# Shaping a minibinder against flavodoxin

The target is flavodoxin.

Target sequence: MSKINIVFWTQGGNTQMMAEAIADGVREAGKEAEVVFVSSITPDALKDEPVFALGCPAMGAEVLEEAEMEPFVAEVEGFASGKKIALFGSYGWGDGEWMRDWEARMQSAGAELVGGAGLMCHETPDAEGLEECRELGRQLANA

Starting binder sequence: QYSPEEQEKIRDANKAKRDKIEESFLKELEPEAAKEIEKNGGLSDAFIKRAKEKFKELMRGIPD

The predicted pose of the binder on its target:
């Protein structure tokens, strides 16, 4: 399978906009992409995938969304070694603490971060933010 | 899940909640911050950390 899964959680749609732009970038680079809400897939679906993306907005306490995304990510940590994983999400009041913590967790589990760091957009992605998402998608396709 | 129009309303509502929490929090914090500045000539790292942790807890569960 050459399809790149882009798994995300959203409520207000900002992180969904990012996920869709990342998928556009993957497709521009000639690969298939699937944008999938976290509750519609299991971590086992990613276990044999070498490259994928995970997205979640900063929740107010600078944590991942606690009911669905956090347990998903915790399971991914169990097989993340050697994977190339893009991280992305939107934030509001904070300064990126949730993403820095998430980056550390994935790297401690042995993953390589596509793009070198998680991609953050403040609130609703603007045109520059969406272009950064498309570039991350092109990087995923070539990873 | 939500339509784009519903998502926009959710974002607006969440922003309003965050703004209201922030306003109330700063009003409550202001006299304690003034006392800290008068006493110590500034805000200690411990004060700032405690204030940030209180704010994070007030904001818990509100996504962007």
């Amino acid at each position: 399978m050459s399809k790149i899964n882009i798994v995300f959680w959203t409520q207000g749609g900002n992180t969904q906009m990012m996920a869709e732009a990342i998928a556009d970038g993957v497709r521009e680079a000639g690969k298939e992409a699937e944008v999938v809400f976290v509750s519609s897939i299991t971590p086992d679906a990613l276990k044999d995938e070498p490259v994928f993306a995970l997205g979640c907005p900063a929740m107010g306490a600078e944590v991942l969304e606690e009911a669905e995304m956090e347990p998903f990510v915790a399971e991914v940590e169990g097989f993340a070694s050697g994977k190339k994983i893009a991280l992305f999400g939107s934030y509001g009041w904070g300064d990126g603490e949730w993403m820095r913590d998430w980056e550390a967790r994935m790297q401690s589990a042995g993953a390589e971060l596509v793009g070198g760091a998680g991609l953050m957009c403040h609130e609703t992605p603007d045109a520059e933010g969406l272009e950064e998402c498309r570039e991350l998608g092109r990087q995923l396709a070539n990873a | 899940q939500y339509s784009p129009e519903e998502q926009e309303k959710i974002r607006d509502a969440n922003k309003a909640k965050r703004d209201k929490i922030e306003e109330s929090f700063l009003k409550e914090l202001e006299p304690e911050a003034a006392k800290e500045i008068e006493k110590n000539g500034g805000l200690s790292d411990a004060f700032i950390k405690r204030a940030k942790e209180k704010f994070k807890e007030l904001m818990r569960g509100i996504p962007d």

All structures and binding outcomes here are predicted by a computer model, and none is measured.

## The binder's first helix

What does Arg18Lys do in the binder's first helix? The variant ranks about the same as the starting design. Arg18 only grazes target Trp93, and the shorter lysine keeps the positive charge but makes no lasting contact. There seems to be little to lose in this exchange, and the starting sequence remains the working design.

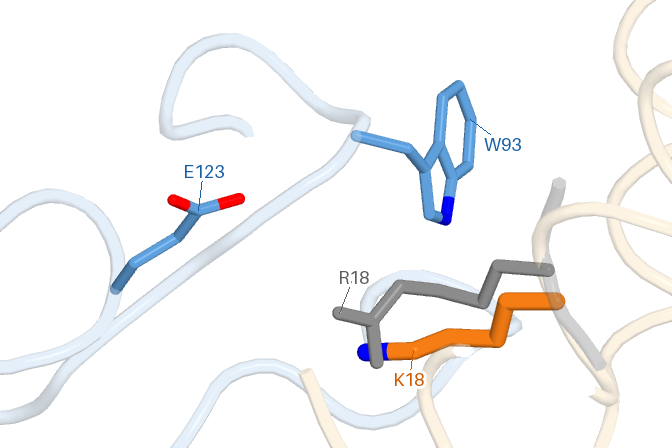
Arg18Lys near target Trp93 and Glu123, with the old side chain in gray, the new one in orange and target residues in blue. Here and below, any dashes link polar atoms that lie close in one sampled model; a bond that most other predictions lack is treated as absent in the text.

What about Gln1Tyr at the binder's N-terminus, together with Arg18Asn? The pair ranks far lower. In the working design Gln1 rests against target Phe37, a plausible partner for an aromatic ring, while Arg18 brushes target Trp93. The model cannot place the variant reliably, so there are no new contacts to show which change is responsible.

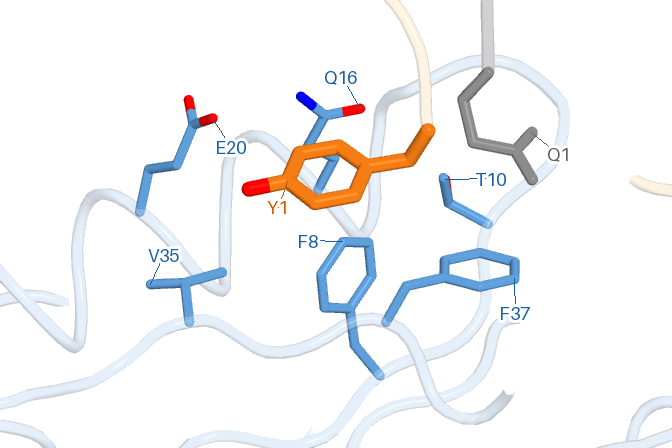
Gln1Tyr with target residues including Phe37, Val35 and Gln16.

How does the first helix take Ile10Tyr, Arg11Ser and Arg18Leu together? Predicted affinity falls sharply. Binder Ile10 lies against target Gln11, and Arg11 hydrogen bonds to the backbone of target Gly12. Serine may be too short to make that bond, tyrosine may crowd the loop, and leucine removes a charge near target Trp93. With the variant's position uncertain, these remain guesses.

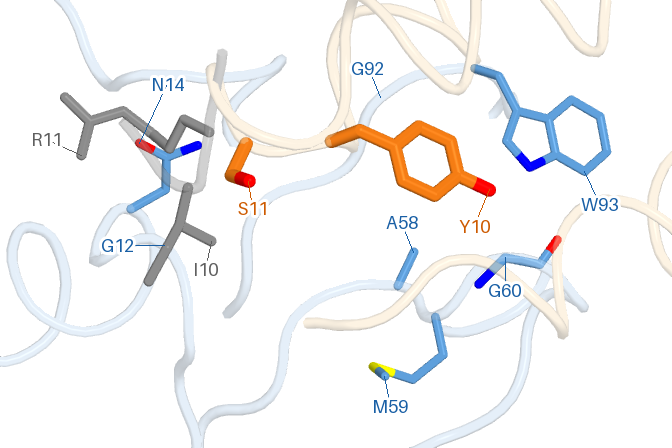
Arg11Ser and Ile10Tyr, laid onto the earlier pose, near target Gly12, Asn14 and Met59.

## The second helix and neighbouring positions

What follows from Glu22Met in the first helix, Lys52Tyr in the second and Arg60Lys in the binder's tail? This step ranks higher, and all three changes enter the working design. Lys52 forms a salt bridge with target Glu97, whereas Tyr52 hydrogen bonds to that glutamate and lies against both it and target Trp93. Lys60 keeps the arginine's contact with target Ala61 but loses its salt bridge to target Glu66. Neither residue at binder position 22 touches the target steadily. Tyrosine, with a ring and a hydroxyl to offer, is the likeliest source of the gain, though this step does not isolate it.

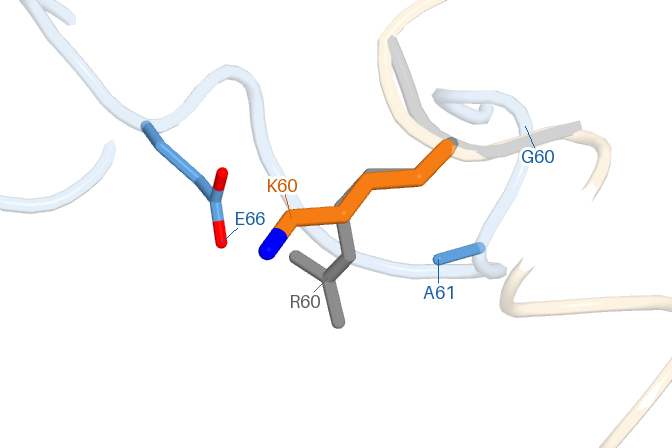
Arg60Lys beside target Gly60, Ala61 and Glu66.

How do Tyr52Phe, Phe55Tyr and Lys56Met fare along the second helix? They rank far worse, and the model finds no dependable binding arrangement. The changes remove both the Tyr52 hydroxyl and the Lys56 charge that engage target Glu97, and they add a hydroxyl to the Phe55 ring lying against target Trp93. Leaving the glutamate without either partner may explain much of the drop.

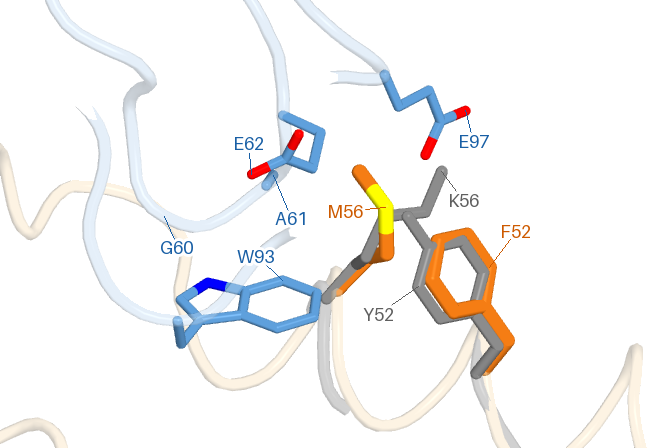
Lys56Met and Tyr52Phe, laid onto the earlier pose, near target Glu62, Trp93 and Glu97.

What happens with Gln1Met at the N-terminus and Arg11Leu in the first helix? By the model, this variant is much less likely to bind, and its placement is unclear. Methionine could in principle replace glutamine against target Phe37, but a leucine side chain cannot donate arginine's hydrogen bond to target Gly12. Suspicion therefore falls on Arg11Leu, without clearing the other change.

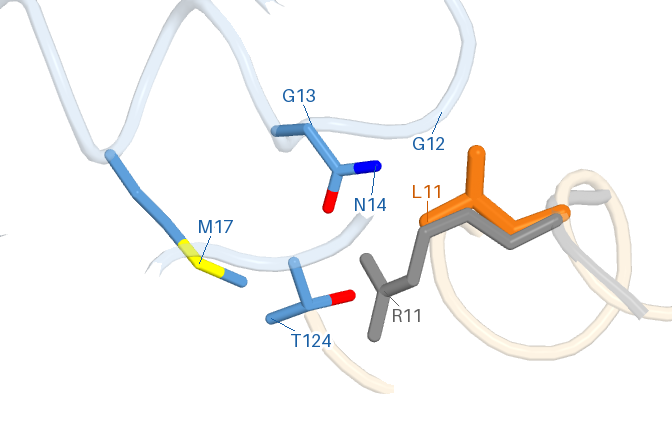
Arg11Leu, laid onto the earlier pose, near target Gly12, Gly13 and Thr124.

And Glu8Lys in the first helix, with Met59Gln at the end of the second? These are expected to enhance affinity, and both are carried forward. Lys8 lightly touches target Gly12, where glutamate has no steady contact, and Gln59 sits against target Gly60 and Trp93 just as methionine does. Elsewhere, binder Arg11 gains a hydrogen bond to target Thr124, while binder Asp64 gains one to target Asn14 and loses one to the backbone of target Gly92. The charge reversal may suit this acidic target, or glutamine may suit a polar edge of the interface; the two effects cannot be separated.

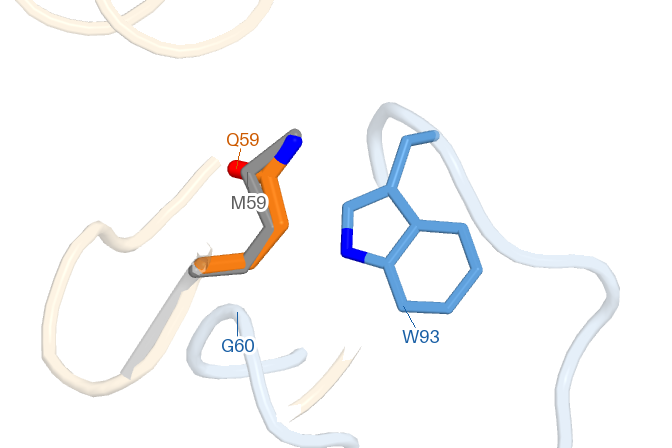
Met59Gln beside target Gly60 and Trp93.

## Around target Trp93

What does Tyr52Phe do on its own? It ranks far below the working design. Phenylalanine still meets target Trp93, but both the hydrogen bond and the packing with target Glu97 disappear. Since the side chains differ only by a hydroxyl, this step strongly suggests that binder position 52 needs that polar tip as well as a ring.

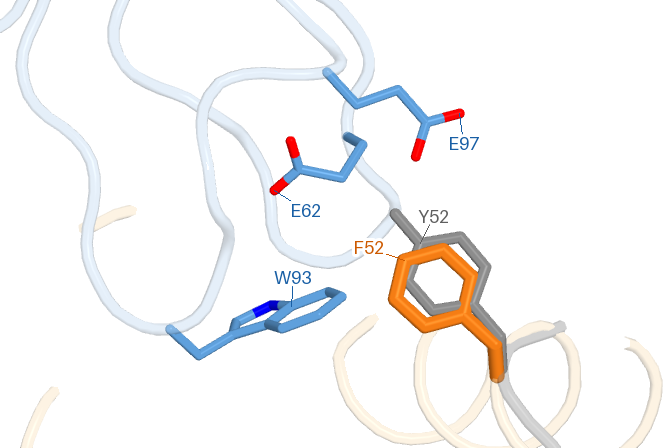
Tyr52Phe with target Glu62, Trp93 and Glu97.

How does the binder's tail respond to Ile62Phe? The model expects a large loss of affinity and gives no trustworthy bound structure. Ile62 makes a backbone-to-backbone hydrogen bond with target Gly60, which phenylalanine could also make, so the contacts do not explain the result. Perhaps the branched isoleucine helps hold the tail in shape.

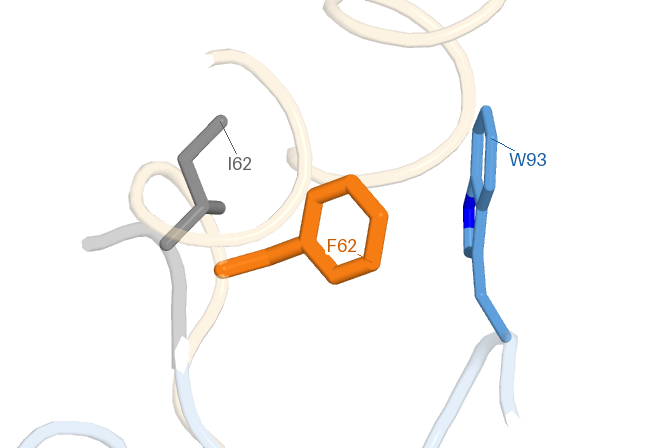
Ile62Phe near target Trp93.

What comes of Phe55Met in the second helix? It ranks far higher and joins the working design. Methionine lies against target Trp93, as the phenyl ring does, but the surroundings change. Binder Arg18 now packs against target Gly92 and Trp93, and binder Met22 also reaches that tryptophan, although Arg11 loses its bond to target Thr124. A slimmer, more flexible side chain probably lets both helices settle around the indole ring.

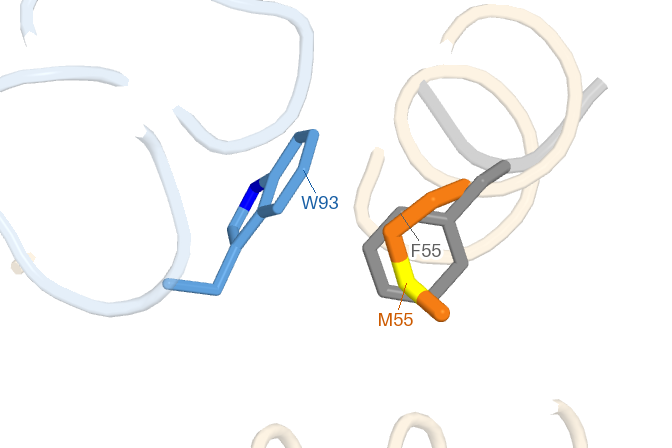
Phe55Met against target Trp93.

## The tail and the helix faces beside it

What is the effect of Lys56Glu in the second helix, with Pro63Trp and Asp64Gln in the tail? The combination ranks far worse and cannot be placed with confidence. Glutamate puts a negative charge where Lys56 pairs with target Glu97. Tryptophan is much larger than the proline fitted against target Trp9, Gln11 and Met59, and glutamine alters the residue that hydrogen bonds to target Asn14 and Ser90. Any of the three could contribute.

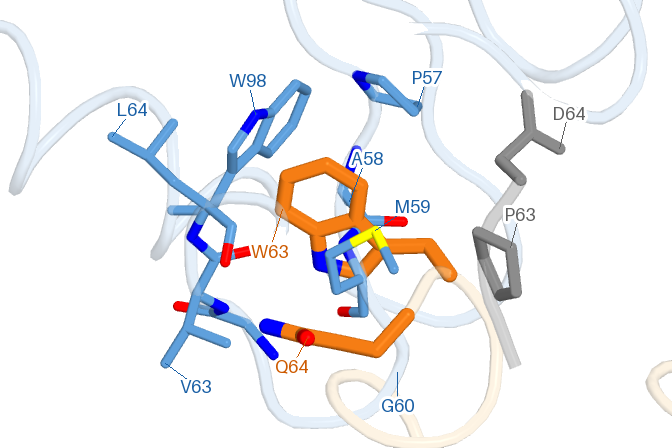
Asp64Gln and Pro63Trp, laid onto the earlier pose, near target Ala58, Met59 and Gly60.

Where do Lys15Tyr and Arg18Gln in the first helix, plus Pro63Ile, leave the binder? Binding becomes much less likely in the model, with no clear orientation on the target. In the working design, Lys15 and Arg18 both form salt bridges with target Glu123, which neutral replacements cannot do. Isoleucine keeps the tail position nonpolar but gives up proline's rigidity. Lost charge, a looser tail or both may be at work.

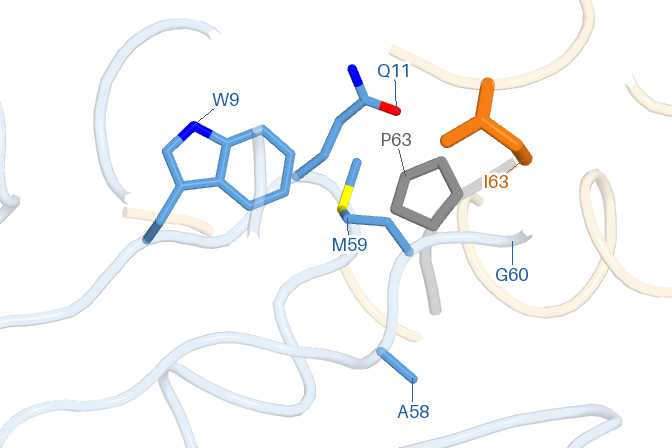
Pro63Ile, laid onto the earlier pose, near target Trp9, Gln11 and Met59.

What about the binder changes Ile10His and Asn14Leu in the first helix, and Ile62Ser in the tail? They rank far lower, and the modelled complex is too uncertain to read. Binder Ile10 leans on target Gln11, binder Asn14 just skims it, and Ile62 bonds through its backbone to target Gly60. Making two isoleucines polar may weaken packing at the interface or within the binder, but no single change can be blamed.

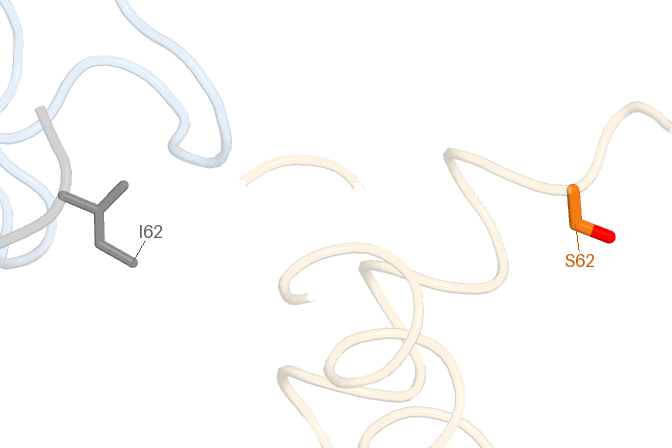
Ile62Ser, laid onto the earlier pose, with no target residue close enough to be drawn.

How does Arg11Ala fare alongside Lys60Arg, which restores the tail's starting residue? The pair is expected to reduce affinity greatly. Alanine loses the hydrogen bond and packing with target Gly12 and makes no steady contact in their place. Arg60 touches target Ala61 as lysine does, without recovering the salt bridge to target Glu66. The loss of Arg11 is the likelier cause, consistent with the steps that put serine or leucine there.

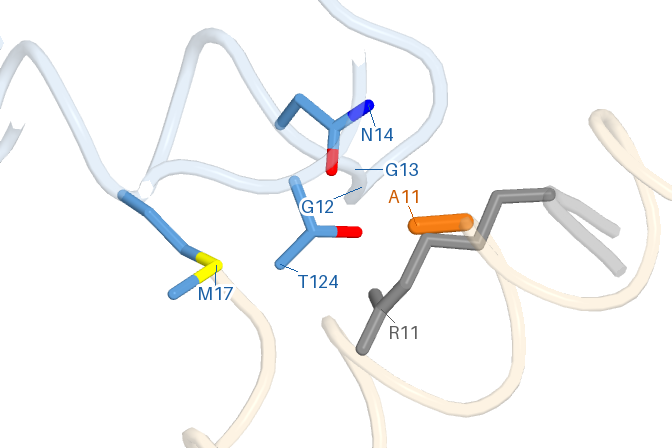
Arg11Ala near target Gly12, Gly13, Asn14 and Thr124.

What does Gln59Asn do at the end of the second helix? The ranking is essentially unchanged, and the working design keeps glutamine. The shorter amide still reaches target Gly60 and Trp93. Binder Met22 loses its contact with target Trp93, and binder Asp64 its packing against target Gly92, which suggests that neither contact is essential.

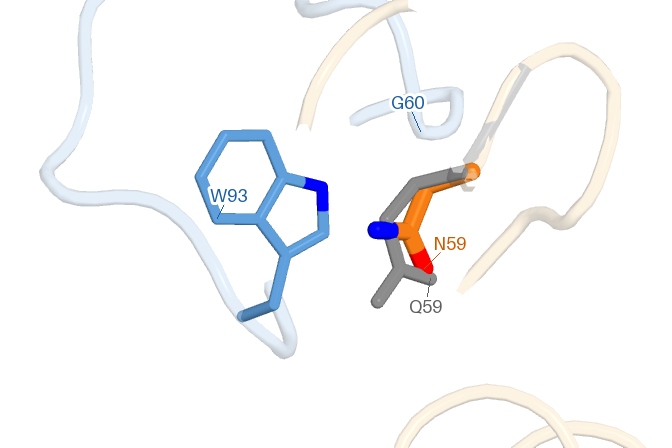
Gln59Asn beside target Gly60 and Trp93.

## Along target Ser90 to Glu97

How does Asp64Gln alone affect the binder's C-terminus? It ranks lower. Aspartate hydrogen bonds to target Asn14 and Ser90. Glutamine keeps the backbone bond to target Ala58 but trades those two partners for target Glu62 and the backbones of target Met59, Gly92, Trp93 and Gly94. The new bonds evidently do not compensate, perhaps because a short, charged side chain fits the original site better.

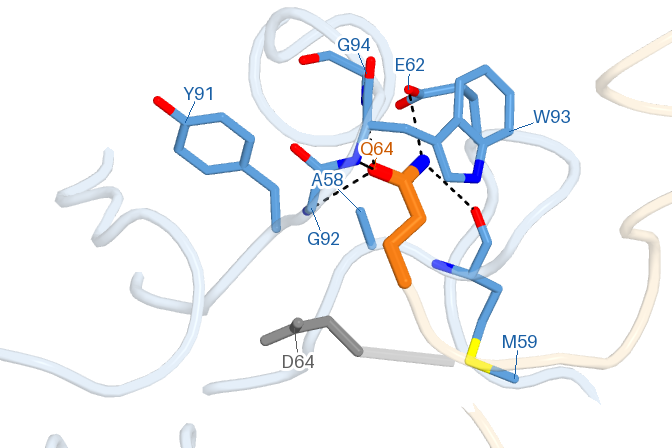
Asp64Gln among target Ala58, Met59, Glu62 and Tyr91 to Gly94.

What results from Met22Ile in the first helix, Tyr52Asn in the second and Asp64Val at the C-terminus? This variant ranks far worse. Ile22 still contacts target Trp93, but Asn52 hardly reaches that ring and loses target Glu97. Val64 bonds through its backbone to target Asn14 and Ala58, yet lacks the hydrogen bond to target Ser90. Binder Arg18 also loses its packing against target Gly92 and Trp93. The single changes at binder positions 52 and 64 make both plausible contributors.

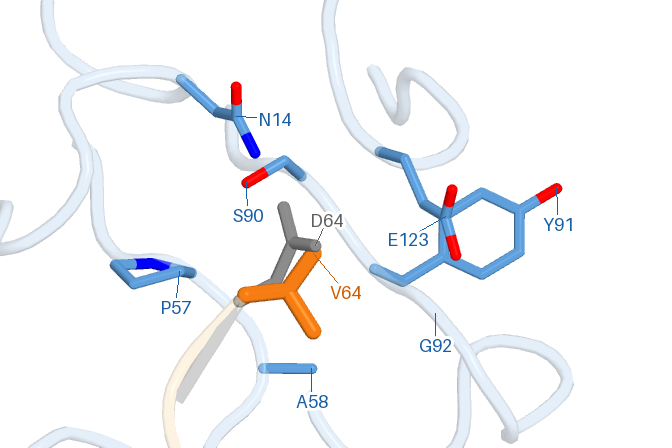
Asp64Val near target Asn14, Ala58, Ser90 and Glu123.

What does Tyr52Asp do in the second helix? A steep fall in affinity is predicted. The ring against target Trp93 and the hydrogen bond to target Glu97 are gone, and a negative charge now sits near that glutamate. Binder Asp64 also loses its packing against target Gly92. Repulsion probably adds to the cost, although the phenylalanine variant suggests that losing the link to the glutamate is damaging enough.

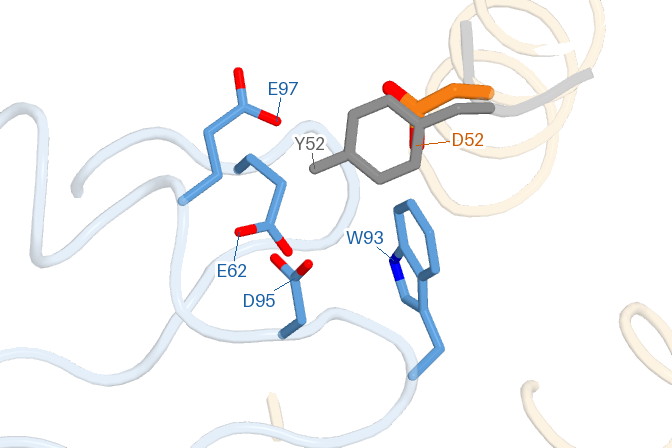
Tyr52Asp with target Glu62, Trp93, Asp95 and Glu97.

## The whole interface

The best design is the one reached with Phe55Met, which also carries Glu8Lys, Glu22Met, Lys52Tyr, Met59Gln and Arg60Lys. It ranks far above the start, and its interface is predicted with confidence.

Final binder sequence: QYSPEEQKKIRDANKAKRDKIMESFLKELEPEAAKEIEKNGGLSDAFIKRAYEKMKELQKGIPD

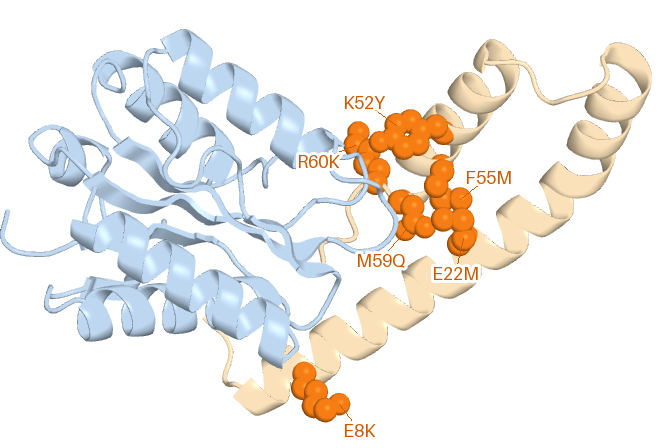
The final complex, with the target in pale blue, the binder in pale orange and side chains that differ from the start as orange spheres.

What does flavodoxin want from a binder? The predictions favor close packing around target Trp93, with polar partners for the acidic residues nearby. The clearest preferences are a flexible methionine over phenylalanine at binder position 55, and a tyrosine at 52 that spans target Trp93 and Glu97. At binder position 64, aspartate is favored over glutamine, while either amide serves at 59.

Evidence from combined changes is less direct, but it favors keeping binder Arg11 against the backbone of target Gly12, binder Lys56 beside target Glu97, and binder Lys15 and Arg18 beside target Glu123. It also supports compact nonpolar residues, binder Ile10 and Pro63, against target Gln11. The predictions argue against removing the hydroxyl or placing an acid at binder position 52, putting phenylalanine at 62, or stripping positive charges from the face that meets this acidic target.